Fitting a nanobody to the UPF0102 protein BGO89_00735

A surface that mixes exposed methionine and phenylalanine with many arginines poses an awkward problem: a binder has to cover the greasy side chains while leaving the neighbouring charges either solvated or paired. That was the situation on the UPF0102 protein BGO89_00735, from the Bacteroidota/Chlorobiota group, where the site consisted mainly of a helix, the loop following it and a second loop nearby. All the structures and binding effects described here were inferred by computation, and none was observed in an experiment.

Target sequence: MSTDLGQRAEQRACDHLVRNGYEILDRNFRFARVGELDIVARHGDTIVFVEVRYRTYQSYGSPEASITRRKVERLRRTAGMWLSMRNVVDVPCRFDVIAVEMMTGNSGLRHLVDAFT

Starting nanobody sequence: QVQLQESGGGLVQAGGSLRLSCAASGRTSSVLVYGWFRQAPGKEREFVATVAVRNGRPVYADFVKGRFTLSRDNAKNMVYLQMNSLKPEDTAVYYCGAFVPLSVTDYNKLEDYWGQGTQVTVSS

Predicted complex (target, then binder):
């Protein structure tokens, strides 16, 4: 899998978020032996952890289909670490998924708000 | 550079308690987060608990919340893990970690420092 495609999908996700009033707080956060976060954003008073997924063809249905329970647990703990390191307390948080269809042009983006807990 | 030394491990019966200690020295003023991690034989090191130096509210892994309490003594540069209601599956080497930002303007990447570990063995 090309990391170039992943980087382009992430940039499209960031552009989408900014256009919709999100503030990008962090990208590609990595905490050794714990996990990684693709995008951390703020929307209103809520901190939003965004997982970016991409596909090379157009599809309908389950934008979170490739996110396993183990991945969800890793995202939750990595989000907790991010919050702790930034001294963020008592703030609403949520997890979103952005699915990007790379071969269908710029309109192939789905934003699933509050995709899991 | 930060140096960490764990202590307080040992053998305990299921249902018992232990208190782990971690002494931090060196450039401790640069540390953003302290944490406890553990590694059982044949498994990867896993997150247990962390605390940011500035906010003082710990974050716990789902499996230990409610049984373990992380605390700090800032004056002594000590980090503690109070472990109650211990189970045989808590058996592992427990490591203290300190995490220092590589850049004062960008906390995207952290340099990690580790102690040597302390063994906790919980018998049934």
């Amino acid at each position: 899998m090309s990391t170039d495609l992943g980087q382009r999908a992430e940039q499209r996700a960031c552009d989408h978020l900014v256009r919709n009033g999100y503030e990008i707080l962090d990208r590609n956060f990595r905490f050794a032996r714990v996990g990684e976060l693709d995008i951390v954003a703020r929307h209103g008073d809520t901190i939003v952890f965004v997982e970016v997924r991409y596909r090379t063809y157009q599809s309908y249905g389950s934008p979170e289909a490739s996110i396993t329970r183990r991945k969800v647990e890793r995202l939750r703990r990595t989000a907790g670490m991010w919050l702790s390191m930034r001294n963020v307390v008592d703030v609403p948080c949520r997890f979103d998924v952005i699915a990007v269809e790379m071969m269908t042009g710029n309109s192939g983006l789905r934003h699933l708000v509050d995709a899991f807990t | 550079q930060v140096q960490l030394q764990e202590s307080g491990g040992g053998l305990v019966q299921a249902g018992g308690s232990l208190r782990l200690s971690c002494a931090a020295s060196g450039r401790t003023s640069s540390v953003l987060v302290y944490g406890w991690f553990r590694q059982a034989p044949g498994k990867e090191r896993e997150f247990v608990a962390t605390v940011a130096v500035r906010n003082g509210r710990p974050v716990y892994a789902d499996f230990v919340k409610g049984r373990f309490t992380l605390s700090r003594d800032n004056a002594k540069n000590m980090v503690y893990l109070q472990m109650n209601s211990l189970k045989p599956e808590d058996t592992a080497v427990y490591y203290c970690g300190a995490f220092v930002p590589l850049s004062v303007t960008d906390y995207n990447k952290l340099e990690d420092y580790w102690g040597q570990g302390t063994q906790v063995t919980v018998s049934s």

Residues are numbered sequentially along each chain, without an antibody numbering scheme. In the starting model, the nanobody's Leu32, Val33 and Leu110 gathered around target Met85 on the helix, while its Phe99 and Leu110 met target Phe31 in the nearby loop. CDR2 lay along the helix and the residues beyond it, and the framework reached target Arg33 and Val34.

The predicted effect of p.Tyr107Trp, in CDR3, on binding was neutral. The tyrosine had made a backbone hydrogen bond with target Arg86, whereas the tryptophan rested against that residue without the bond. One interaction had perhaps been traded for another of similar worth, and the parent sequence, the best design so far, stayed unchanged.

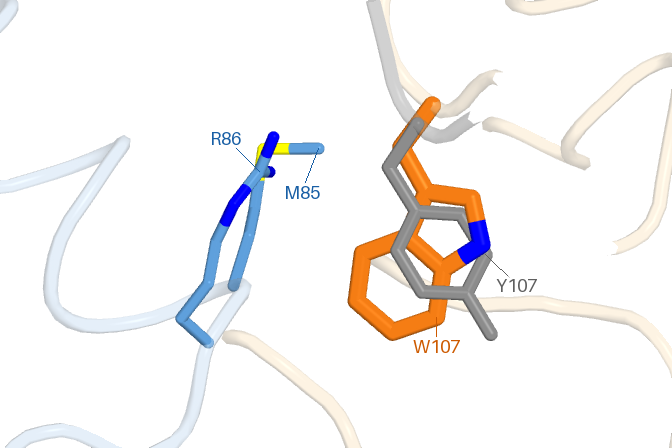
The p.Tyr107Trp substitution beside target Met85 and Arg86, with the old side chain in gray, the new one in orange and target residues in blue. Only one of the repeated predictions is pictured each time, with dashes for its possible hydrogen bonds; some don't hold up in repeat predictions, and the text doesn't count them.

Benchmarked against the parent sequence, the p.Phe99Gly mutant ranked lower for predicted binding. This CDR3 phenylalanine had lain against target Phe31, and with glycine the nanobody could not be placed reliably. Removing the ring probably cost hydrophobic contact and may also have loosened the loop, so Phe99 was kept.

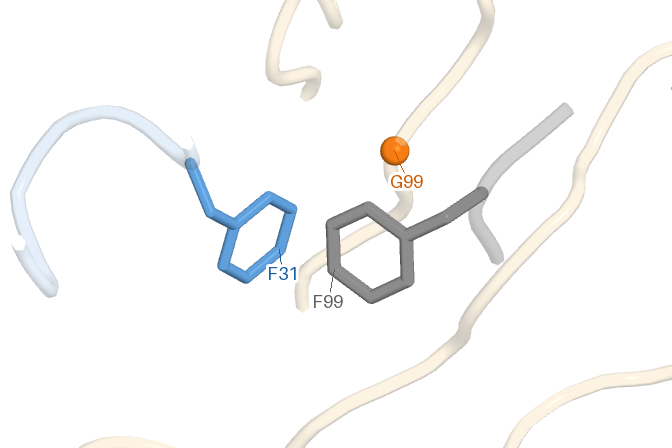
The p.Phe99Gly substitution with target Phe31.

The CDR3 substitution p.Leu110Phe was likely an improvement. Phenylalanine touched the same target residues as leucine, Phe31 and Met85, and a broad ring plausibly fitted better against an aromatic neighbour and a polarizable sulfur. Although binder Asn55 lost its hydrogen bond to target Asn87, this mutant became the parent sequence.

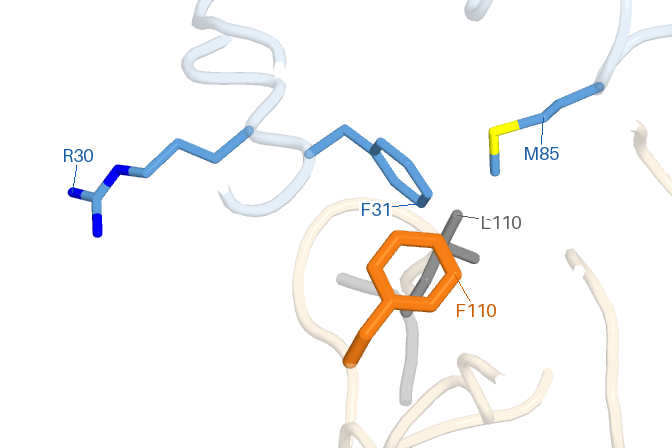
The p.Leu110Phe substitution among target Arg30, Phe31 and Met85.

After p.Leu32Tyr, p.Ala52Gly, p.Arg57Ile and p.Tyr107Trp were made together, the predicted affinity was much higher. In CDR1, Leu32 had by now only grazed target Met85, but Tyr32 lay against both Met85 and Asn87. In CDR2, Ala52 had brushed target Met81, Ser84 and Met85, and glycine brushed only Ser84. Ile57 settled on target Leu83, replacing an arginine that had scarcely reached Ser84 and Val89. In CDR3, Tyr107 had been resting on target Met85, whereas Trp107 lay along Arg86 and made a backbone hydrogen bond with it.

The whole nanobody also shifted. Its Val33 left target Phe31 and Met81 and picked up Ser84, and its Arg54 reached target Asn87. Target Arg33 lost the like-charged binder Arg45 as a neighbour and gained a salt bridge with binder Glu44. Better packing and better charge pairing may both have contributed, but no single substitution could take the credit, and p.Tyr107Trp alone had been neutral in the starting design. All four were carried forward.

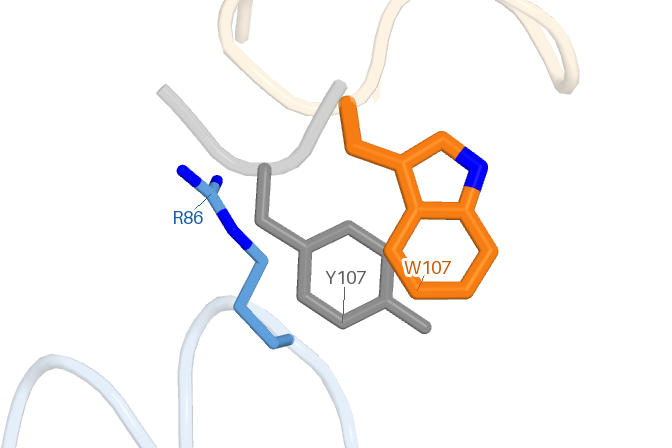
The p.Tyr107Trp substitution beside target Arg86, with the old binder superimposed on the new pose.

The computed effect of p.Tyr32Ile on binding was strongly detrimental. Isoleucine kept the contact with target Met85 but did not reach Asn87. Elsewhere, binder Phe110 gained contact with target Phe31, while binder Glu44 lost its salt bridge. Tyrosine's long, flat side chain seemed better able to span the helix end than a short branched one, and it was retained.

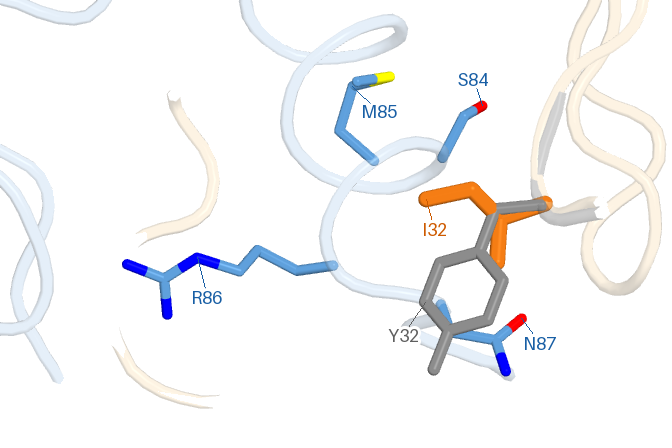
The p.Tyr32Ile substitution with target Ser84, Met85, Arg86 and Asn87.

Set against the parent sequence, a mutant combining p.Val33Lys, p.Arg54Asn, p.Asn55Arg and p.Trp107Tyr ranked far lower for predicted binding. No dependable model of its complex emerged, so only the old contacts could guide interpretation. Binder Val33 had sat on target Ser84 and Met85, Arg54 on target Asn87, and Trp107 on target Arg86. Binder Asn55 had hydrogen-bonded to target Ser84 and the backbone of Val88 while touching Val89. Long cations at 33 and 55 would plausibly disrupt such close contacts, though their effects could not be separated from the others. The set was dropped.

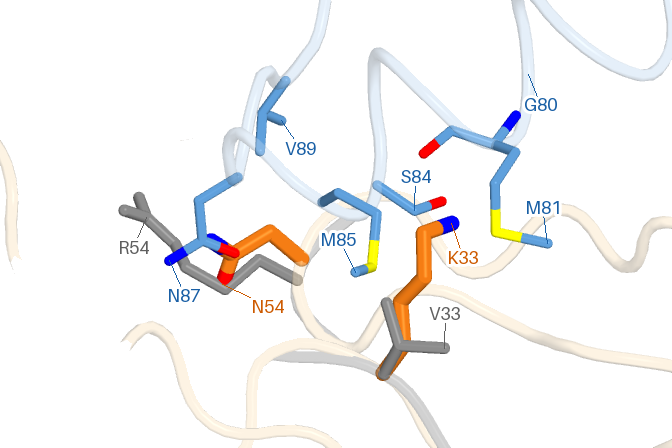
The p.Val33Lys and p.Arg54Asn substitutions near target Met81, Ser84, Met85 and Asn87, with the mutant superimposed on the earlier design's pose.

In CDR3, p.Asn108Trp was likely a major setback. The asparagine had hydrogen-bonded to target Arg86. Tryptophan instead lay against target Phe29 and Arg30, and the adjacent binder Trp107 lost its own backbone hydrogen bond with Arg86. The new packing apparently failed to repay the lost polar contacts, and Asn108 stayed.

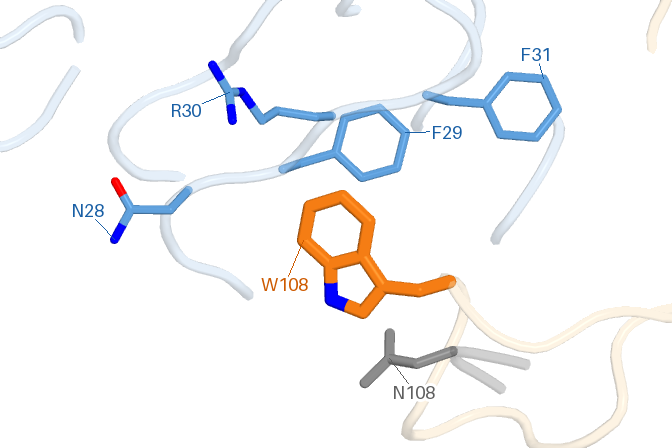
The p.Asn108Trp substitution with target Asn28, Phe29, Arg30 and Phe31, the old binder overlaid on the new pose.

After p.Val33Arg, in CDR1, the expected affinity was much lower. Valine had fitted against target Ser84 and Met85, whereas the mutant had no well-defined placement. This single substitution suggested that a long, charged side chain was poorly accommodated against the helix, whether through bulk, the cost of shedding water or repulsion from the target's arginines. Valine was kept.

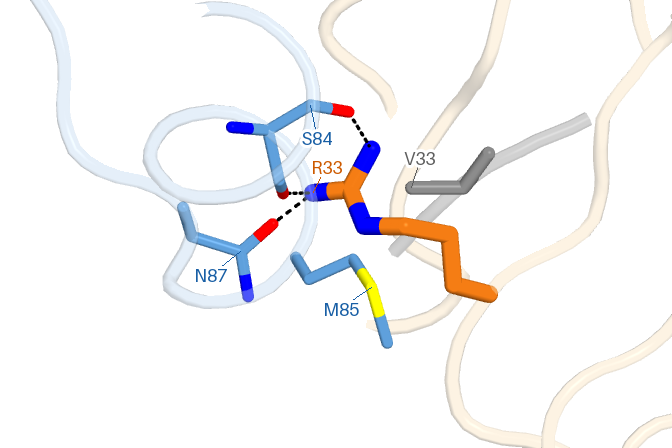
The p.Val33Arg substitution beside target Ser84, Met85 and Asn87.

The modelled effect of p.Pro58Thr, in CDR2, on binding was favorable. Neither residue made a persistent contact with the target, and the neighbouring binder Val59 lost its contact with target Gly80, so the contacts did not explain the gain. Releasing proline's backbone constraint may have let this segment settle more comfortably. Thr58 joined the parent sequence.

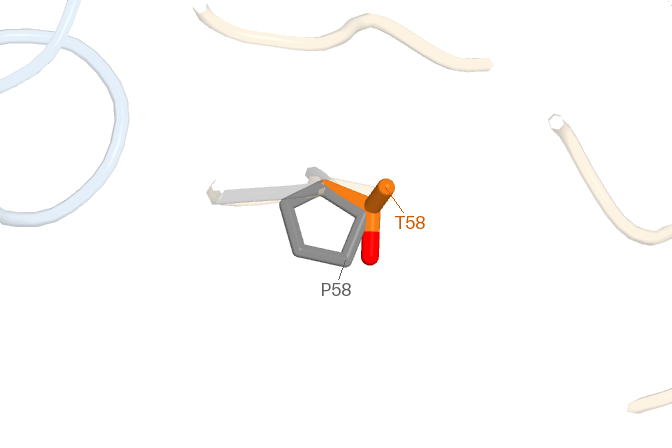
The p.Pro58Thr substitution, with no target residue near enough to be drawn.

Compared with that parent sequence, the mutant carrying p.Tyr32Ser, p.Val33Ile, p.Ile57Asn and p.Asn108Glu ranked far lower for computed binding. Tyr32 had covered target Met85, Arg86 and Asn87, of which serine kept only Met85. Ile33 added target Phe31 and Met81 to valine's contacts. Ile57 had rested on target Gly80 and Leu83, whereas asparagine merely skimmed Gly80 and Ser84. Asn108 had only lightly touched the target from Asp26 to Arg30 and at Arg86, and glutamate put a negative charge near Asp26.

Elsewhere, binder Phe47 and Pro101 gained contacts with target Met81 and Met85, respectively, and binder Asn55 came away from target Val89. Lost packing at 32 and 57 and repulsion at 108 could have outweighed the additions, but the blame could not be apportioned. None of the four was kept.

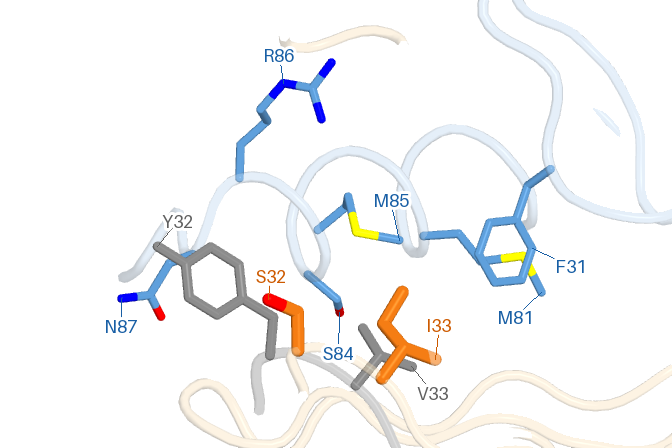
The p.Val33Ile and p.Tyr32Ser substitutions with target Phe31, Met81 and Ser84 through Asn87.

The combination of p.Tyr32Ile, p.Val33Ala, p.Val104Thr and p.Trp107Leu was likely a large step backward. Its binding geometry was too uncertain to read. In the parent sequence, Tyr32, Val33 and Trp107 had together covered target Ser84 through Asn87, while Val104 in CDR3 had no lasting contact. Shrinking all three contacting side chains presumably uncovered the helix end, although p.Tyr32Ile alone had already produced a large predicted loss. The parent sequence stood.

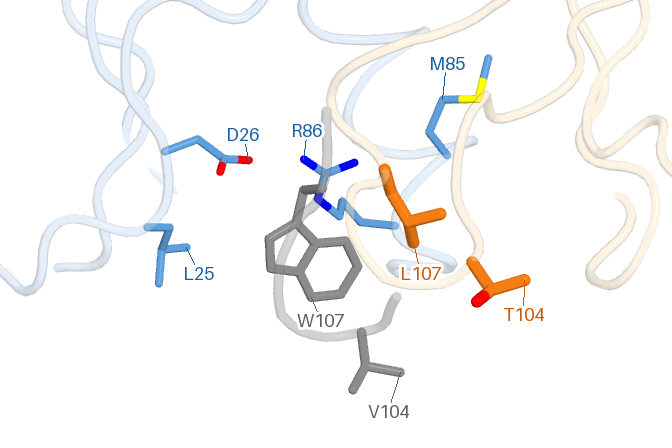
The p.Trp107Leu and p.Val104Thr substitutions with target Leu25, Asp26, Met85 and Arg86.

After p.Val33Ala, p.Gly52Phe, p.Arg54Asn and p.Phe99Pro, the modelled affinity was much lower. Again there was no trustworthy arrangement of the two proteins. Binder Gly52 had just touched target Ser84, so a phenyl ring there may have crowded the helix. Proline at 99 removed the ring that had met target Phe31 and Met85, and could have distorted CDR3. The contacts of binder Val33 with target Ser84 and Met85, and of binder Arg54 with target Asn87, were also at risk. The mutant was discarded.

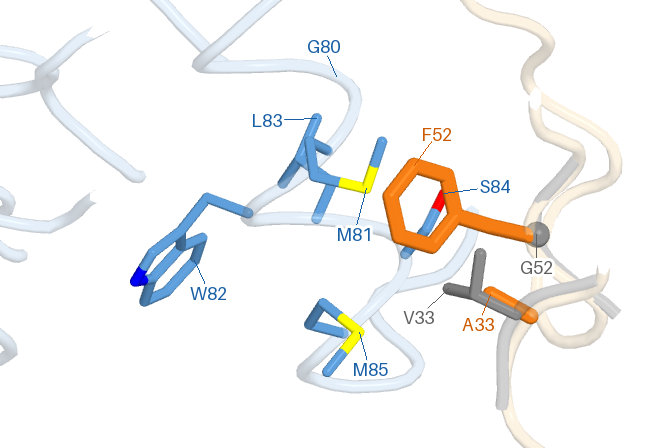
The p.Gly52Phe and p.Val33Ala substitutions against target Gly80 through Met85, with the mutant overlaid on the earlier design's pose.

The predicted effect of p.Thr105Tyr on binding was neutral. Neither side chain at this CDR3 position engaged the target consistently, so the added ring presumably found little to bury. Binder Asn55 lost a hydrogen bond to the backbone of target Leu83 at no evident net cost, and Thr105 remained.

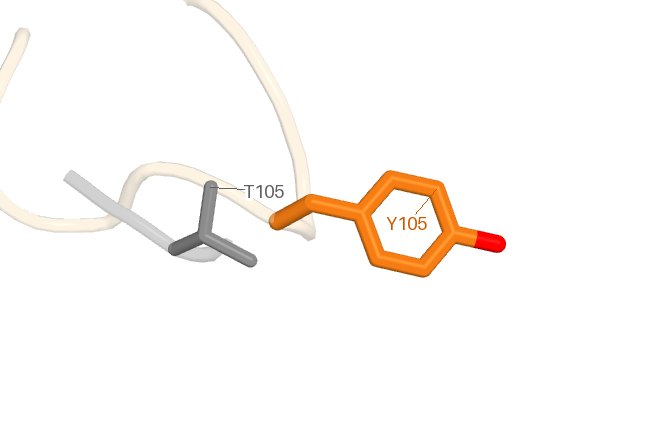
The p.Thr105Tyr substitution, with the old binder superimposed on the new pose and no target residue near enough to be drawn.

Benchmarked against the parent sequence, the p.Arg54His mutant ranked lower for predicted binding. Both side chains at this CDR2 position lay against target Asn87, so the contacts offered no clear explanation. Arginine's reach and flexibility may have given a better fit, and it was retained.

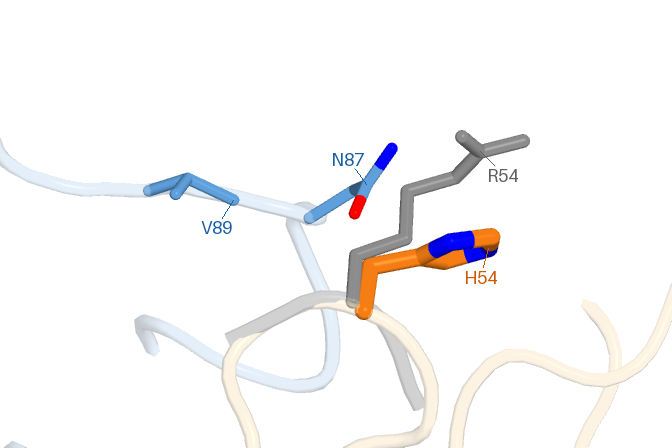
The p.Arg54His substitution beside target Asn87 and Val89.

Together, p.Val33Ala, p.Arg54Val, p.Phe99Tyr and p.Phe110Leu were likely a severe setback. The complex could not be modelled with confidence. Binder Phe99 and Phe110 had both met target Phe31 and Met85, and this mutant added a hydroxyl to one while undoing the earlier favorable substitution at the other. It also shortened the side chains facing target Ser84, Met85 and Asn87. Cumulative loss of fit was a reasonable inference, and the set was not adopted.

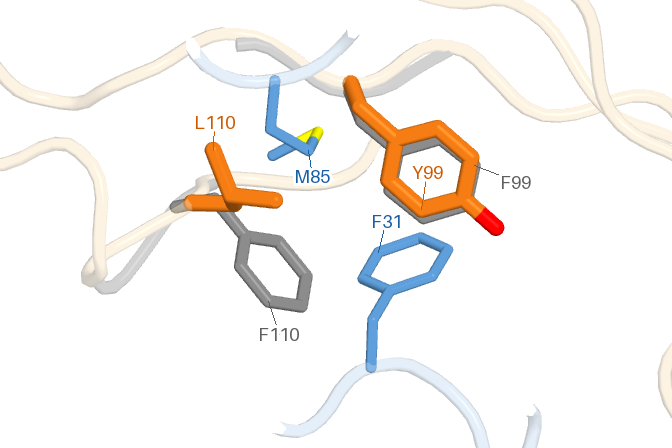
The p.Phe110Leu and p.Phe99Tyr substitutions with target Phe31 and Met85, the mutant superimposed on the earlier design's pose.

The best design overall carried p.Leu32Tyr, p.Ala52Gly, p.Arg57Ile, p.Pro58Thr, p.Tyr107Trp and p.Leu110Phe. Its predicted binding was far better than that of the starting nanobody, and its interface was modelled with moderate confidence.

Final nanobody sequence: QVQLQESGGGLVQAGGSLRLSCAASGRTSSVYVYGWFRQAPGKEREFVATVGVRNGITVYADFVKGRFTLSRDNAKNMVYLQMNSLKPEDTAVYYCGAFVPLSVTDWNKFEDYWGQGTQVTVSS

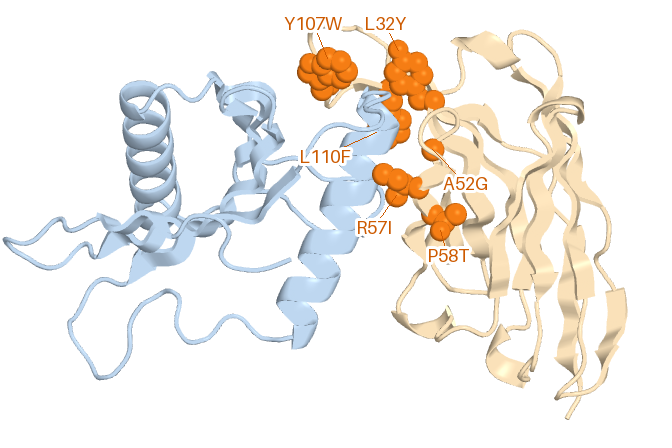
The whole final complex, with the target in pale blue, the binder in pale orange and the side chains that differ from the start as orange spheres.

For this target, the predictions favored a largely aromatic cover over its Met85 and Phe31. That meant phenylalanines at binder positions 99 and 110, a compact valine at 33, and a tyrosine at 32 long enough to reach target Asn87. Around this core they favored binder Arg54 over histidine beside target Asn87, the small polar Asn108 near target Arg86, and threonine over proline at 58, which made no steady contact. Binder Gly52 next to the helix, Ile57 on target Leu83 and Trp107 on target Arg86 were supported only as part of a group. The favored model also kept hydrogen bonds from binder Asn55 to the helix end, and paired framework Glu44 and Asp62 with target Arg33 and Arg77, respectively.

The predictions argued most directly against a long cation at binder position 33, loss of the ring at 32 or 99, and a bulky aromatic at 108. With less certainty, because these substitutions came only in combinations, they also discouraged bulk at 52, arginine at 55, a polar side chain at 57, and an acid at 108 facing target Asp26.